# Fitting a nanobody to the helices of an ArsR regulator

A protein surface that mixes small hydrophobic side chains with polar and charged ones poses an awkward chemical problem. A binder has to cover the greasy parts closely while offering partners to the polar groups it takes away from water. Here that surface is a stretch of helices and loops on an ArsR family transcriptional regulator from Lysinibacillus, and the binder is a nanobody of 116 residues.

Target sequence: MTQSAVKYDVFQAIADPTRRNILQILAASDRPISNISEHFAISRTAVVKHLKILEQAELISAEKKGREKIYTLHSERLQEIEDWLQRMVEED

Starting nanobody: QVQLQESGGGLVQPGGSLRLSCAASGDISRIVVVGWYRQSPGKQRELVATILGGFFEDHVYSVKGRFTISRENAKNAWYLQMNSLKPEDTGVYYCHAERFGGPGSWGQGTQVTVSS

Structure prediction before any mutation:
């Protein structure tokens, strides 16, 4: 079931450079927020806000493994972006 | 697998500079996250600087303004320029590279010693 469009759609979620960089980090490997936040000058709290936006767009999910919350990239919503772009640049 | 080889470490006086190099070989396509880490005596390994390859421009972050990470695509190499070195910068410096969907690789480290 799809979420309401009132939250974040995938294009809004990736519009921010920090969120795009977070996705790139997660594309390399799953990891906890402490590892993600090390790559940025912004506060851990600011990183959490970005992660929540990405979760609401279903681009990432979190799973508790032991005492850690591990974030994982989900490529299904990225396929929507790819499909949209293909239609915009399609030339037969 | 990606193999990484660091170089450029050594003994330097306080206030000096060093440039560390990290050369990548093997399956180097799709390397997207590179970082320099250091391990000081008695402490855990910590990130010092990172570079994420971007579509338009790279994302670069260094914990200290005295340190700058850069890359040279033609040589599949990354550099850590360290200026105004202090004794607390002493430690083993490691390069780490991660690929899309692949495991990360560590170099074996290069010793940096800042002492008068």
């Amino acid at each position: 079931m799809t979420q309401s469009a009132v939250k974040y759609d995938v294009f809004q979620a990736i519009a921010d450079p920090t969120r795009r960089n977070i996705l790139q980090i997660l594309a390399a490997s799953d990891r906890p927020i402490s590892n993600i936040s090390e790559h940025f000058a912004i506060s851990r709290t600011a990183v959490v806000k970005h992660l929540k936006i990405l979760e609401q767009a279903e681009l990432i999910s979190a799973e508790k493994k032991g005492r850690e919350k591990i974030y994982t990239l989900h490529s299904e919503r990225l396929q929507e972006i790819e499909d949209w772009l293909q239609r915009m640049v399609e030339e037969d | 697998q990606v193999q990484l080889q660091e170089s450029g470490g050594g003994l330097v006086q306080p206030g000096g500079s060093l440039r560390l190099s990290c050369a990548a070989s093997g399956d180097i396509s799709r390397i997207v996250v590179v970082g320099w880490y250091r391990q000081s005596p008695g402490k855990q390994r910590e990130l010092v600087a990172t570079i994420l390859g971007g579509f338009f421009e790279d994302h670069v972050y260094s914990v200290k303004g005295r340190f700058t990470i850069s890359r040279e695509n033609a040589k599949n190499a990354w550099y850590l320029q360290m200026n105004s070195l202090k004794p607390e910068d002493t430690g083993v410096y490691y390069c780490h590279a991660e690929r899309f969907g692949g495991p990360g690789s560590w170099g074996q480290g290069t010793q940096v010693t800042v002492s008068s």

Residues are numbered sequentially along each chain, with no antibody numbering scheme. Every structure and every gain or loss described here is a computational estimate, not a measurement. Each step makes two substitutions in the parent sequence, meaning the best design so far.

## Step 1: phenylalanine 55 to valine, phenylalanine 100 to tyrosine

Q: What comes of valine at 55 in CDR2 and tyrosine at 100 in CDR3?

A: The pair is predicted to strengthen binding, and both substitutions enter the parent sequence. Tyr100 keeps the phenylalanine's packing against target Ala27 and adds a hydrogen bond to target Gln24, although binder Val32 loses its backbone hydrogen bond to that glutamine. Position 55 has no lasting contact before or after, so the new hydroxyl is the likelier, though unproven, cause.

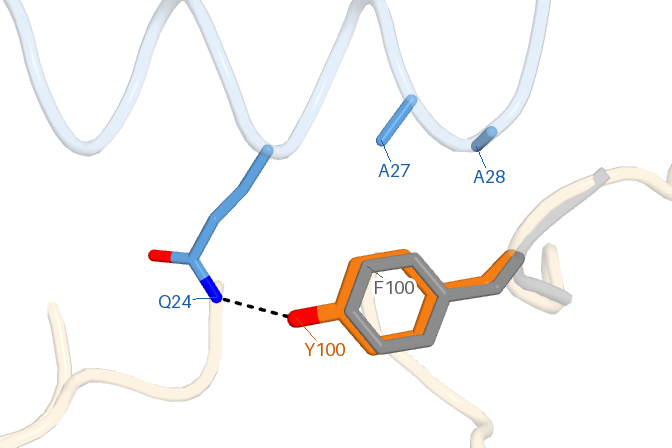
Phenylalanine 100 to tyrosine beside target Gln24, Ala27 and Ala28, with the old side chain gray, the new one orange and target residues blue. Dashes in these pictures mark polar contacts in a single prediction; only those that persist from model to model count as bonds in the text.

## Step 2: histidine 59 to isoleucine, arginine 99 to tryptophan

Q: How does the nanobody take isoleucine at 59 in CDR2 and tryptophan at 99 in CDR3?

A: These substitutions are expected to reduce affinity sharply, and no reliable complex emerges. In the parent, His59 lies against target Asn21 and Phe40 and hydrogen bonds to the backbone of target His39, a bond isoleucine's side chain cannot make. Arg99 only grazes target Ala28, so the histidine seems the greater loss.

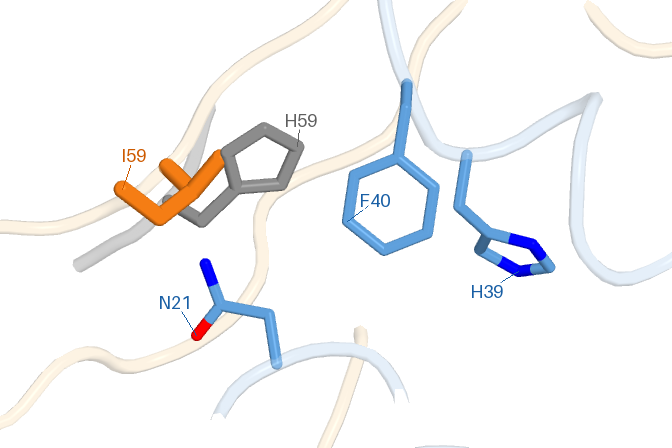
Histidine 59 to isoleucine, with target Asn21, His39 and Phe40.

## Step 3: glutamate 98 to alanine, glycine 102 to tyrosine

Q: What happens in CDR3 with alanine at 98 and tyrosine at 102?

A: Predicted binding weakens greatly, and the nanobody's placement becomes uncertain. The parent's Glu98 rests on target Ala28, hydrogen bonds to Ser29 and forms a salt bridge with Arg31. Alanine has no carboxylate for those polar partners. Tyrosine also adds bulk where Gly102 just brushes Ala28, so either change could be responsible.

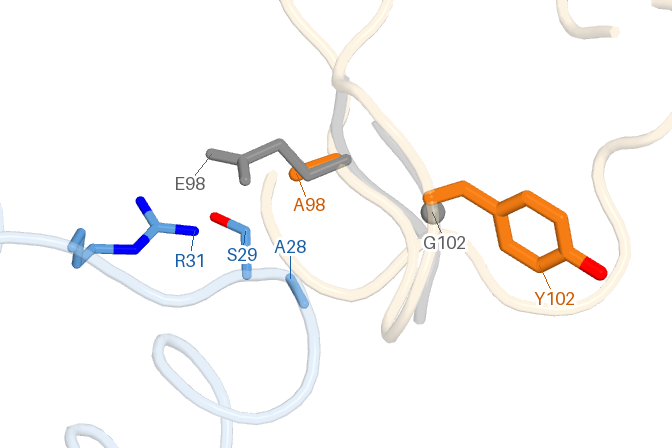
Glutamate 98 to alanine and glycine 102 to tyrosine, overlaid on the parent's pose near target Ala28, Ser29 and Arg31.

## Step 4: glutamate 98 to isoleucine, glycine 102 to alanine

Q: And with isoleucine at 98 and alanine at 102?

A: Again the expected reduction in affinity is large, with no dependable binding geometry. Isoleucine offers hydrophobic surface but nothing to pair with target Ser29 or Arg31. Since position 102 gains only a methyl group, the missing carboxylate is a reasonable suspect, though the loop may also need glycine's flexibility.

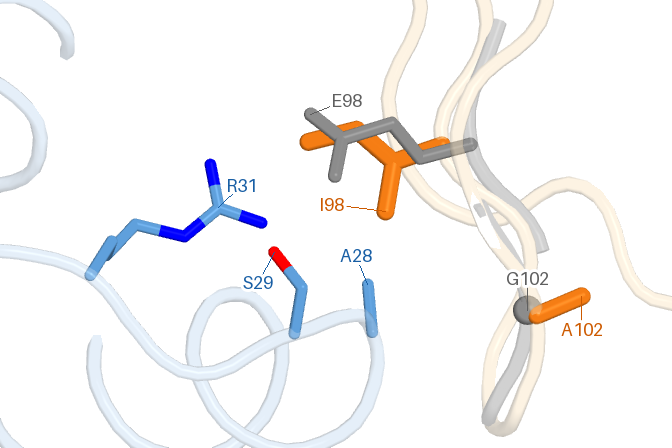
Glutamate 98 to isoleucine and glycine 102 to alanine, overlaid on the parent's pose near target Ala28, Ser29 and Arg31.

## Step 5: histidine 59 to serine, glycine 102 to glutamine

Q: How do two polar residues, serine at 59 and glutamine at 102, fare?

A: They are predicted to weaken binding substantially. Ser59 hydrogen bonds to target Asn21, but the histidine's packing on Asn21 and Phe40 disappears, along with its bond to the His39 backbone. Gln102, like glycine, hardly meets target Ala28. A small hydroxyl seems a poor replacement for a ring that both fills space and hydrogen bonds.

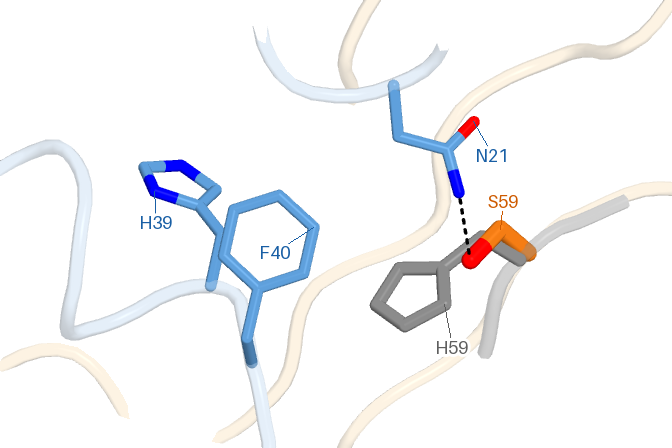
Histidine 59 to serine, with target Asn21, His39 and Phe40.

## Step 6: threonine 50 to isoleucine, glycine 101 to alanine

Q: What follows from isoleucine at 50 in CDR2 and alanine at 101 in CDR3?

A: A steep fall in affinity is expected, and the complex cannot be modelled with confidence. The parent's Thr50 sits against target His39, while Gly101 makes a main-chain hydrogen bond with the backbone of target Ala27. Alanine can in principle keep that bond, which tentatively points to the larger, hydroxyl-free isoleucine.

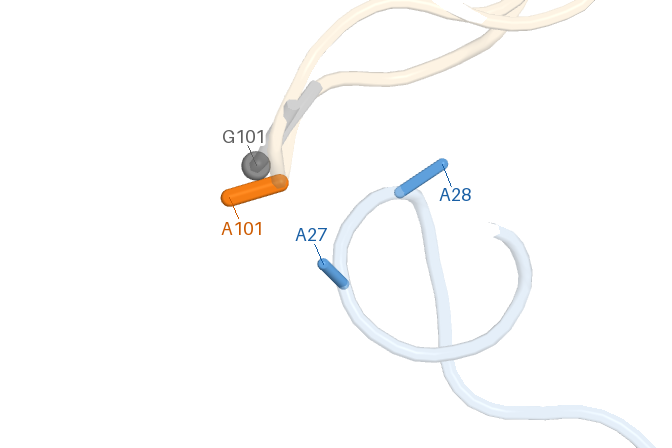
Glycine 101 to alanine, overlaid on the parent's pose beside target Ala27 and Ala28.

## Step 7: valine 32 to isoleucine, glutamate 57 to threonine

Q: What is the effect of isoleucine at 32 in CDR1 with threonine at 57 in CDR2?

A: The variant is predicted to bind far more weakly and has no well-defined position on the target. Val32 contacts target Gln24 in the parent, whereas Glu57 has no consistent partner across the interface. These contacts do not explain so large an effect.

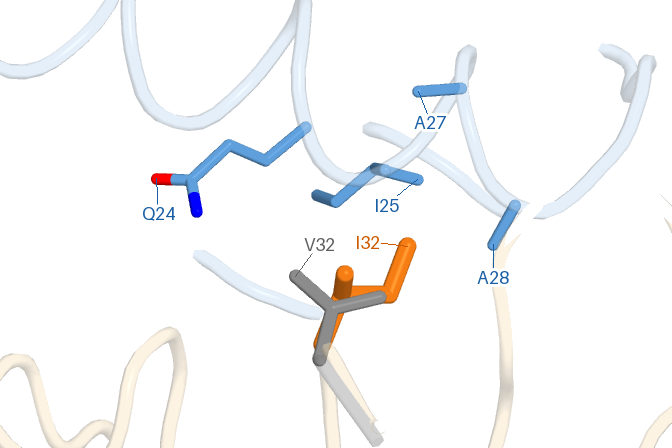
Valine 32 to isoleucine, overlaid on the parent's pose near target Gln24, Ile25, Ala27 and Ala28.

## Step 8: glycine 53 to leucine, arginine 99 to valine

Q: Where do leucine at 53 in CDR2 and valine at 99 in CDR3 leave the design?

A: Together they are expected to reduce affinity. Leu53 keeps glycine's backbone hydrogen bond to target Gln24, Val99 skims target Ala28 as arginine does, and binder Val32 even recovers its backbone bond to Gln24. The cost is not evident from the contacts and may lie in loop shape.

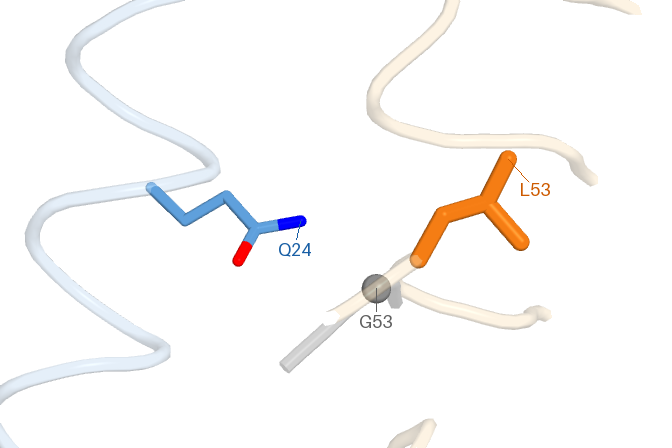
Glycine 53 to leucine, with target Gln24.

## Step 9: threonine 50 to alanine, arginine 99 to methionine

Q: What about alanine at 50 and methionine at 99?

A: This combination is predicted to weaken binding severely, leaving no trustworthy pose. Alanine removes the hydroxyl and methyl that Thr50 has available beside target His39, while methionine replaces an arginine at the fringe of the interface. Alongside step 6, this suggests that threonine's size or polarity matters, although neither step isolates it.

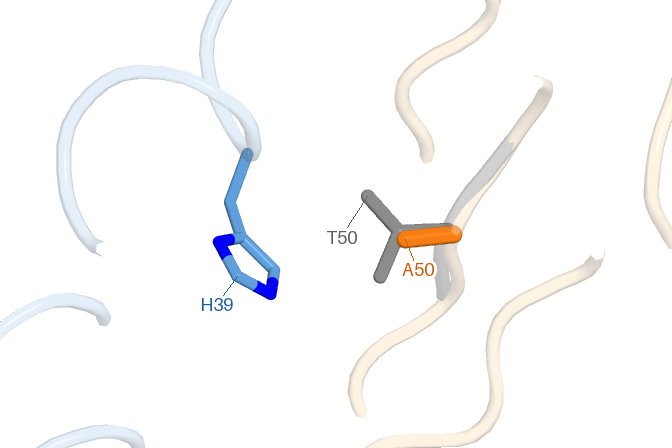
Threonine 50 to alanine, overlaid on the parent's pose beside target His39.

## Step 10: histidine 59 to glutamate, tyrosine 100 to arginine

Q: How does the interface respond to two charges, glutamate at 59 and arginine at 100?

A: Expected affinity drops a long way, and the docking is unresolved. Both rings are gone: His59 from beside target Asn21, His39 and Phe40, and Tyr100 from beside Gln24 and Ala27. Flexible charged chains probably cover these uncharged surfaces poorly and are costly to pull out of water.

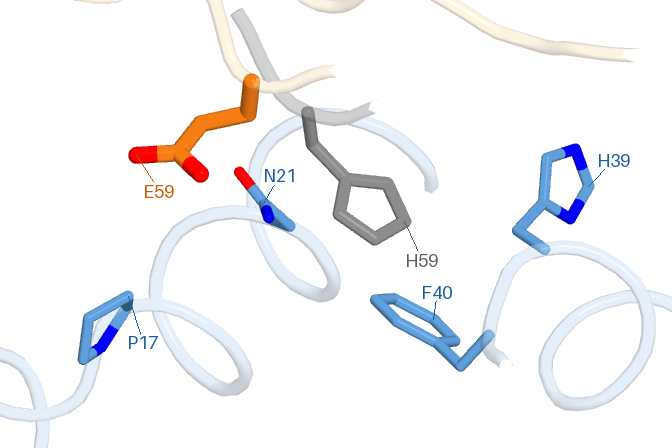
Histidine 59 to glutamate, with target Pro17, Asn21, His39 and Phe40.

## Step 11: leucine 52 to serine, tyrosine 100 to leucine

Q: What results from serine at 52 in CDR2 and leucine at 100?

A: The prediction is much weaker binding, without a settled arrangement of the two proteins. Leu52 lies on target Asn21 and Ile25 in the parent, and serine is probably too small and polar to cover them. Leucine at 100 cannot supply tyrosine's hydrogen bond to target Gln24, so both changes may contribute.

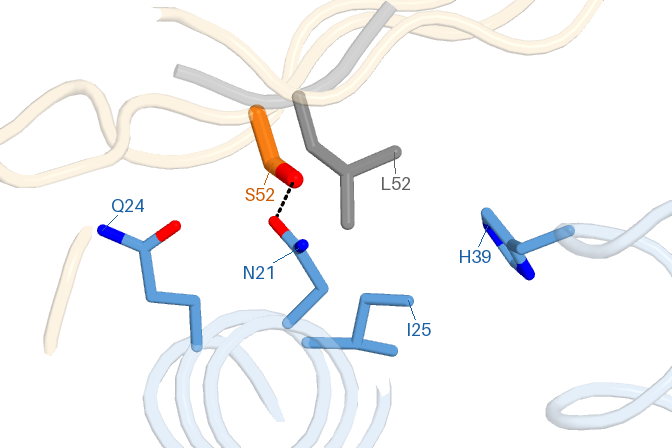
Leucine 52 to serine, with target Asn21, Gln24, Ile25 and His39.

## Step 12: threonine 50 to phenylalanine, tyrosine 100 to arginine

Q: What does phenylalanine at 50 do in company with arginine at 100?

A: The two are expected to reduce affinity heavily, and no convincing complex forms in the model. A phenyl ring may not fit where Thr50 meets target His39. Arginine, as in step 10, removes the ring that lies on target Ala27 and presents a hydroxyl to Gln24.

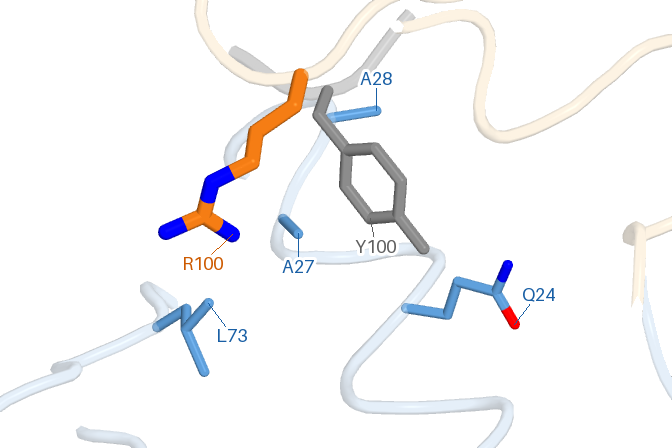
Tyrosine 100 to arginine, with target Gln24, Ala27, Ala28 and Leu73.

## Step 13: valine 33 to isoleucine, glycine 101 to arginine

Q: What changes with isoleucine at 33 in CDR1 and arginine at 101?

A: This pair is expected to enhance affinity, and both substitutions are carried forward. Ile33 contacts target Ile25, as valine does. Arg101 retains the main-chain bond with target Ala27, adds another hydrogen bond to that backbone and forms a salt bridge with target Asp30.

These gains plausibly outweigh the loss of packing by binder Val32 on Gln24 and binder Glu98 on Ala28. The hydrogen bond from Tyr100 to Gln24 is also absent from the new parent.

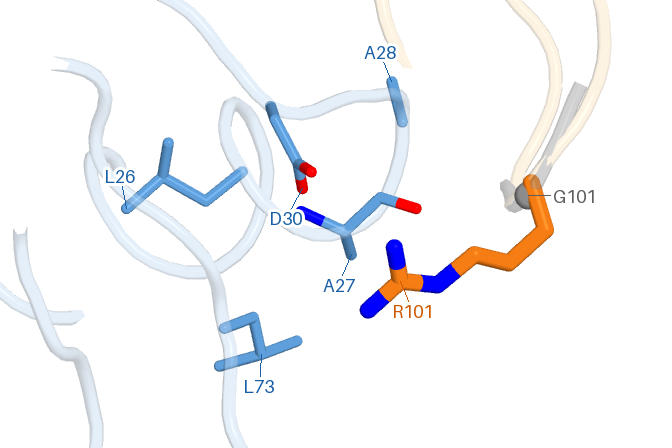
Glycine 101 to arginine, with target Leu26, Ala27, Ala28, Asp30 and Leu73.

## Step 14: leucine 52 to aspartate, tyrosine 100 to leucine

Q: How does this parent handle aspartate at 52 and leucine at 100?

A: Binding is predicted to weaken drastically, and the pose is no longer credible. Aspartate would put a charge where Leu52 covers target Asn21 and the hydrophobic Ile25, which is likely to be costly. Leucine also replaces the flat Tyr100 ring on target Ala27, so the causes cannot be separated.

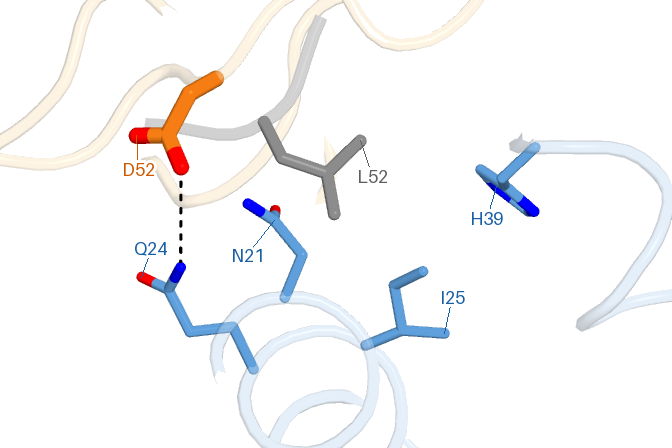
Leucine 52 to aspartate, with target Asn21, Gln24, Ile25 and His39.

## Step 15: leucine 52 to isoleucine, arginine 101 to phenylalanine

Q: What comes of isoleucine at 52 and phenylalanine at 101?

A: They are predicted to strengthen binding, and the variant becomes the parent sequence. Ile52 keeps leucine's contacts with target Asn21 and Ile25 and also reaches Gln24 and His39. Phe101 gives up arginine's salt bridge and extra hydrogen bond, but preserves the main-chain bond and settles against target Ala27 and Leu73.

Binder Val32 again rests on Gln24, and Tyr100 again hydrogen bonds to it. Broader packing is a plausible explanation, though neither substitution can be credited alone.

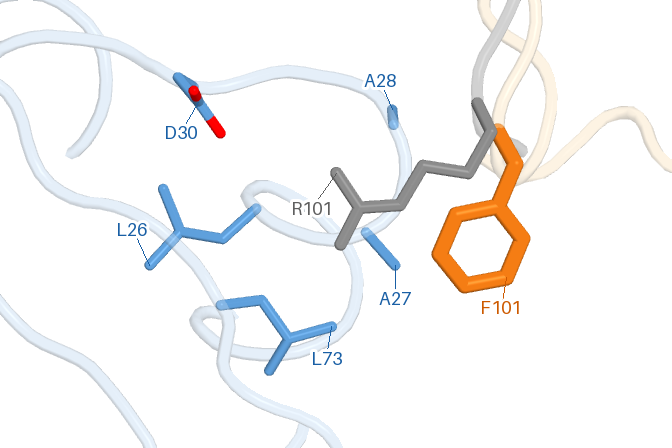
Arginine 101 to phenylalanine, with target Leu26, Ala27, Ala28, Asp30 and Leu73.

## Step 16: isoleucine 33 to tyrosine, isoleucine 52 to leucine

Q: What happens with tyrosine at 33 and a return to leucine at 52?

A: A major reduction in affinity is expected, with the binding mode left uncertain. In the parent, both isoleucines meet target Ile25, and Ile52 also touches Asn21, Gln24 and His39. Because earlier parents accommodate Leu52, crowding by tyrosine seems the likelier problem.

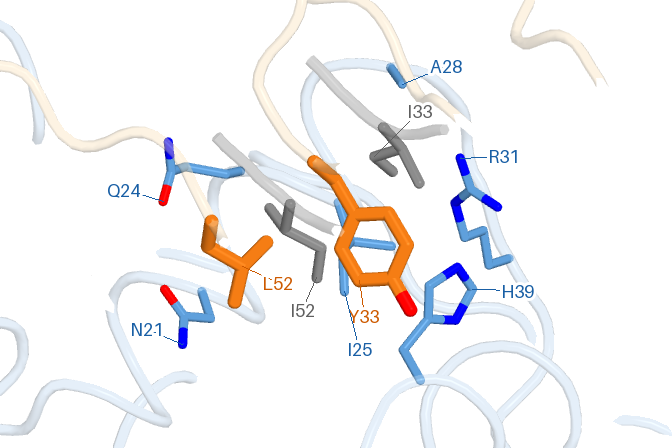
Isoleucine 52 to leucine and isoleucine 33 to tyrosine, among target Asn21, Gln24, Ile25, Ala28, Arg31 and His39.

## Step 17: glycine 53 to alanine, arginine 99 to proline

Q: How do alanine at 53 and proline at 99 compare with the parent?

A: They are predicted to weaken binding, so the parent stands. Ala53 maintains the backbone hydrogen bond to target Gln24. Pro99 just brushes target Ala28, where arginine skims both Ala27 and Ala28. Such small differences explain little, though both substitutions restrict the backbone and might strain their loops.

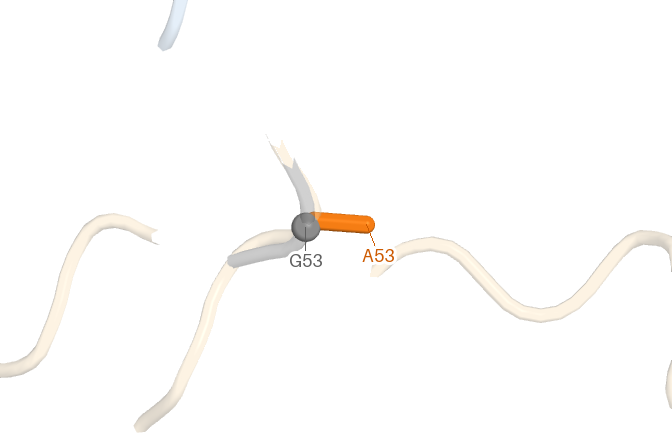
Glycine 53 to alanine, with no target residue close enough to be drawn.

## The resulting design

The best design is the one from step 15, with Ile33, Ile52, Val55, Tyr100 and Phe101 in place of the starting residues. Its interface is modelled with confidence, and it is predicted to bind much more strongly than the starting nanobody.

Final nanobody: QVQLQESGGGLVQPGGSLRLSCAASGDISRIVIVGWYRQSPGKQRELVATIIGGVFEDHVYSVKGRFTISRENAKNAWYLQMNSLKPEDTGVYYCHAERYFGPGSWGQGTQVTVSS

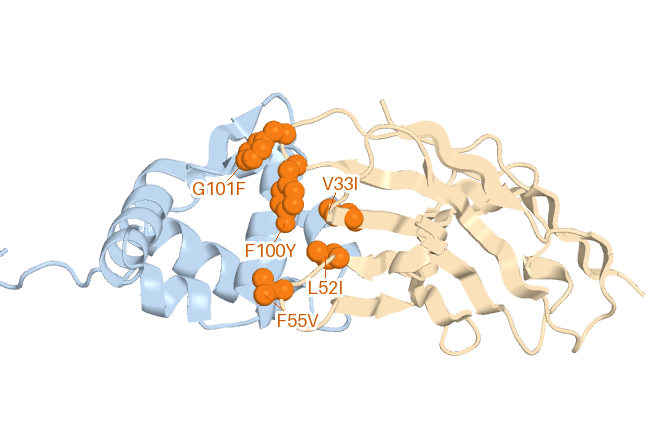
The whole final complex, with the target pale blue, the binder pale orange and side chains that differ from the start as orange spheres.

## What this target wants from a binder

The predictions favor compact, branched hydrophobic residues along the target helix from Asn21 to Ala28: binder Val32 against Gln24, with Ile33 and Ile52 around Ile25. In CDR3 they favor Tyr100, whose ring covers Ala27 while its hydroxyl reaches Gln24. Position 101 bonds through its backbone and has room for a large side chain, either arginine facing target Asp30 or, in the best design, phenylalanine against Leu73.

Elsewhere they favor keeping binder Glu98 opposite target Arg31, Thr50 against His39, and the His59 ring beside Asn21, Phe40 and the His39 backbone. Framework residues Leu47 and Tyr61, never varied, cover the target from Glu38 to Ala41.

The changes to avoid, according to the predictions, are small polar or acidic residues at binder position 52, a bulky ring at 33, loss of the ring at 100, and replacement of Thr50, His59 or Glu98. Gly53, Arg99 and Gly102 also seem best left alone. Because every substitution comes with a partner, these preferences are inferences from pairs.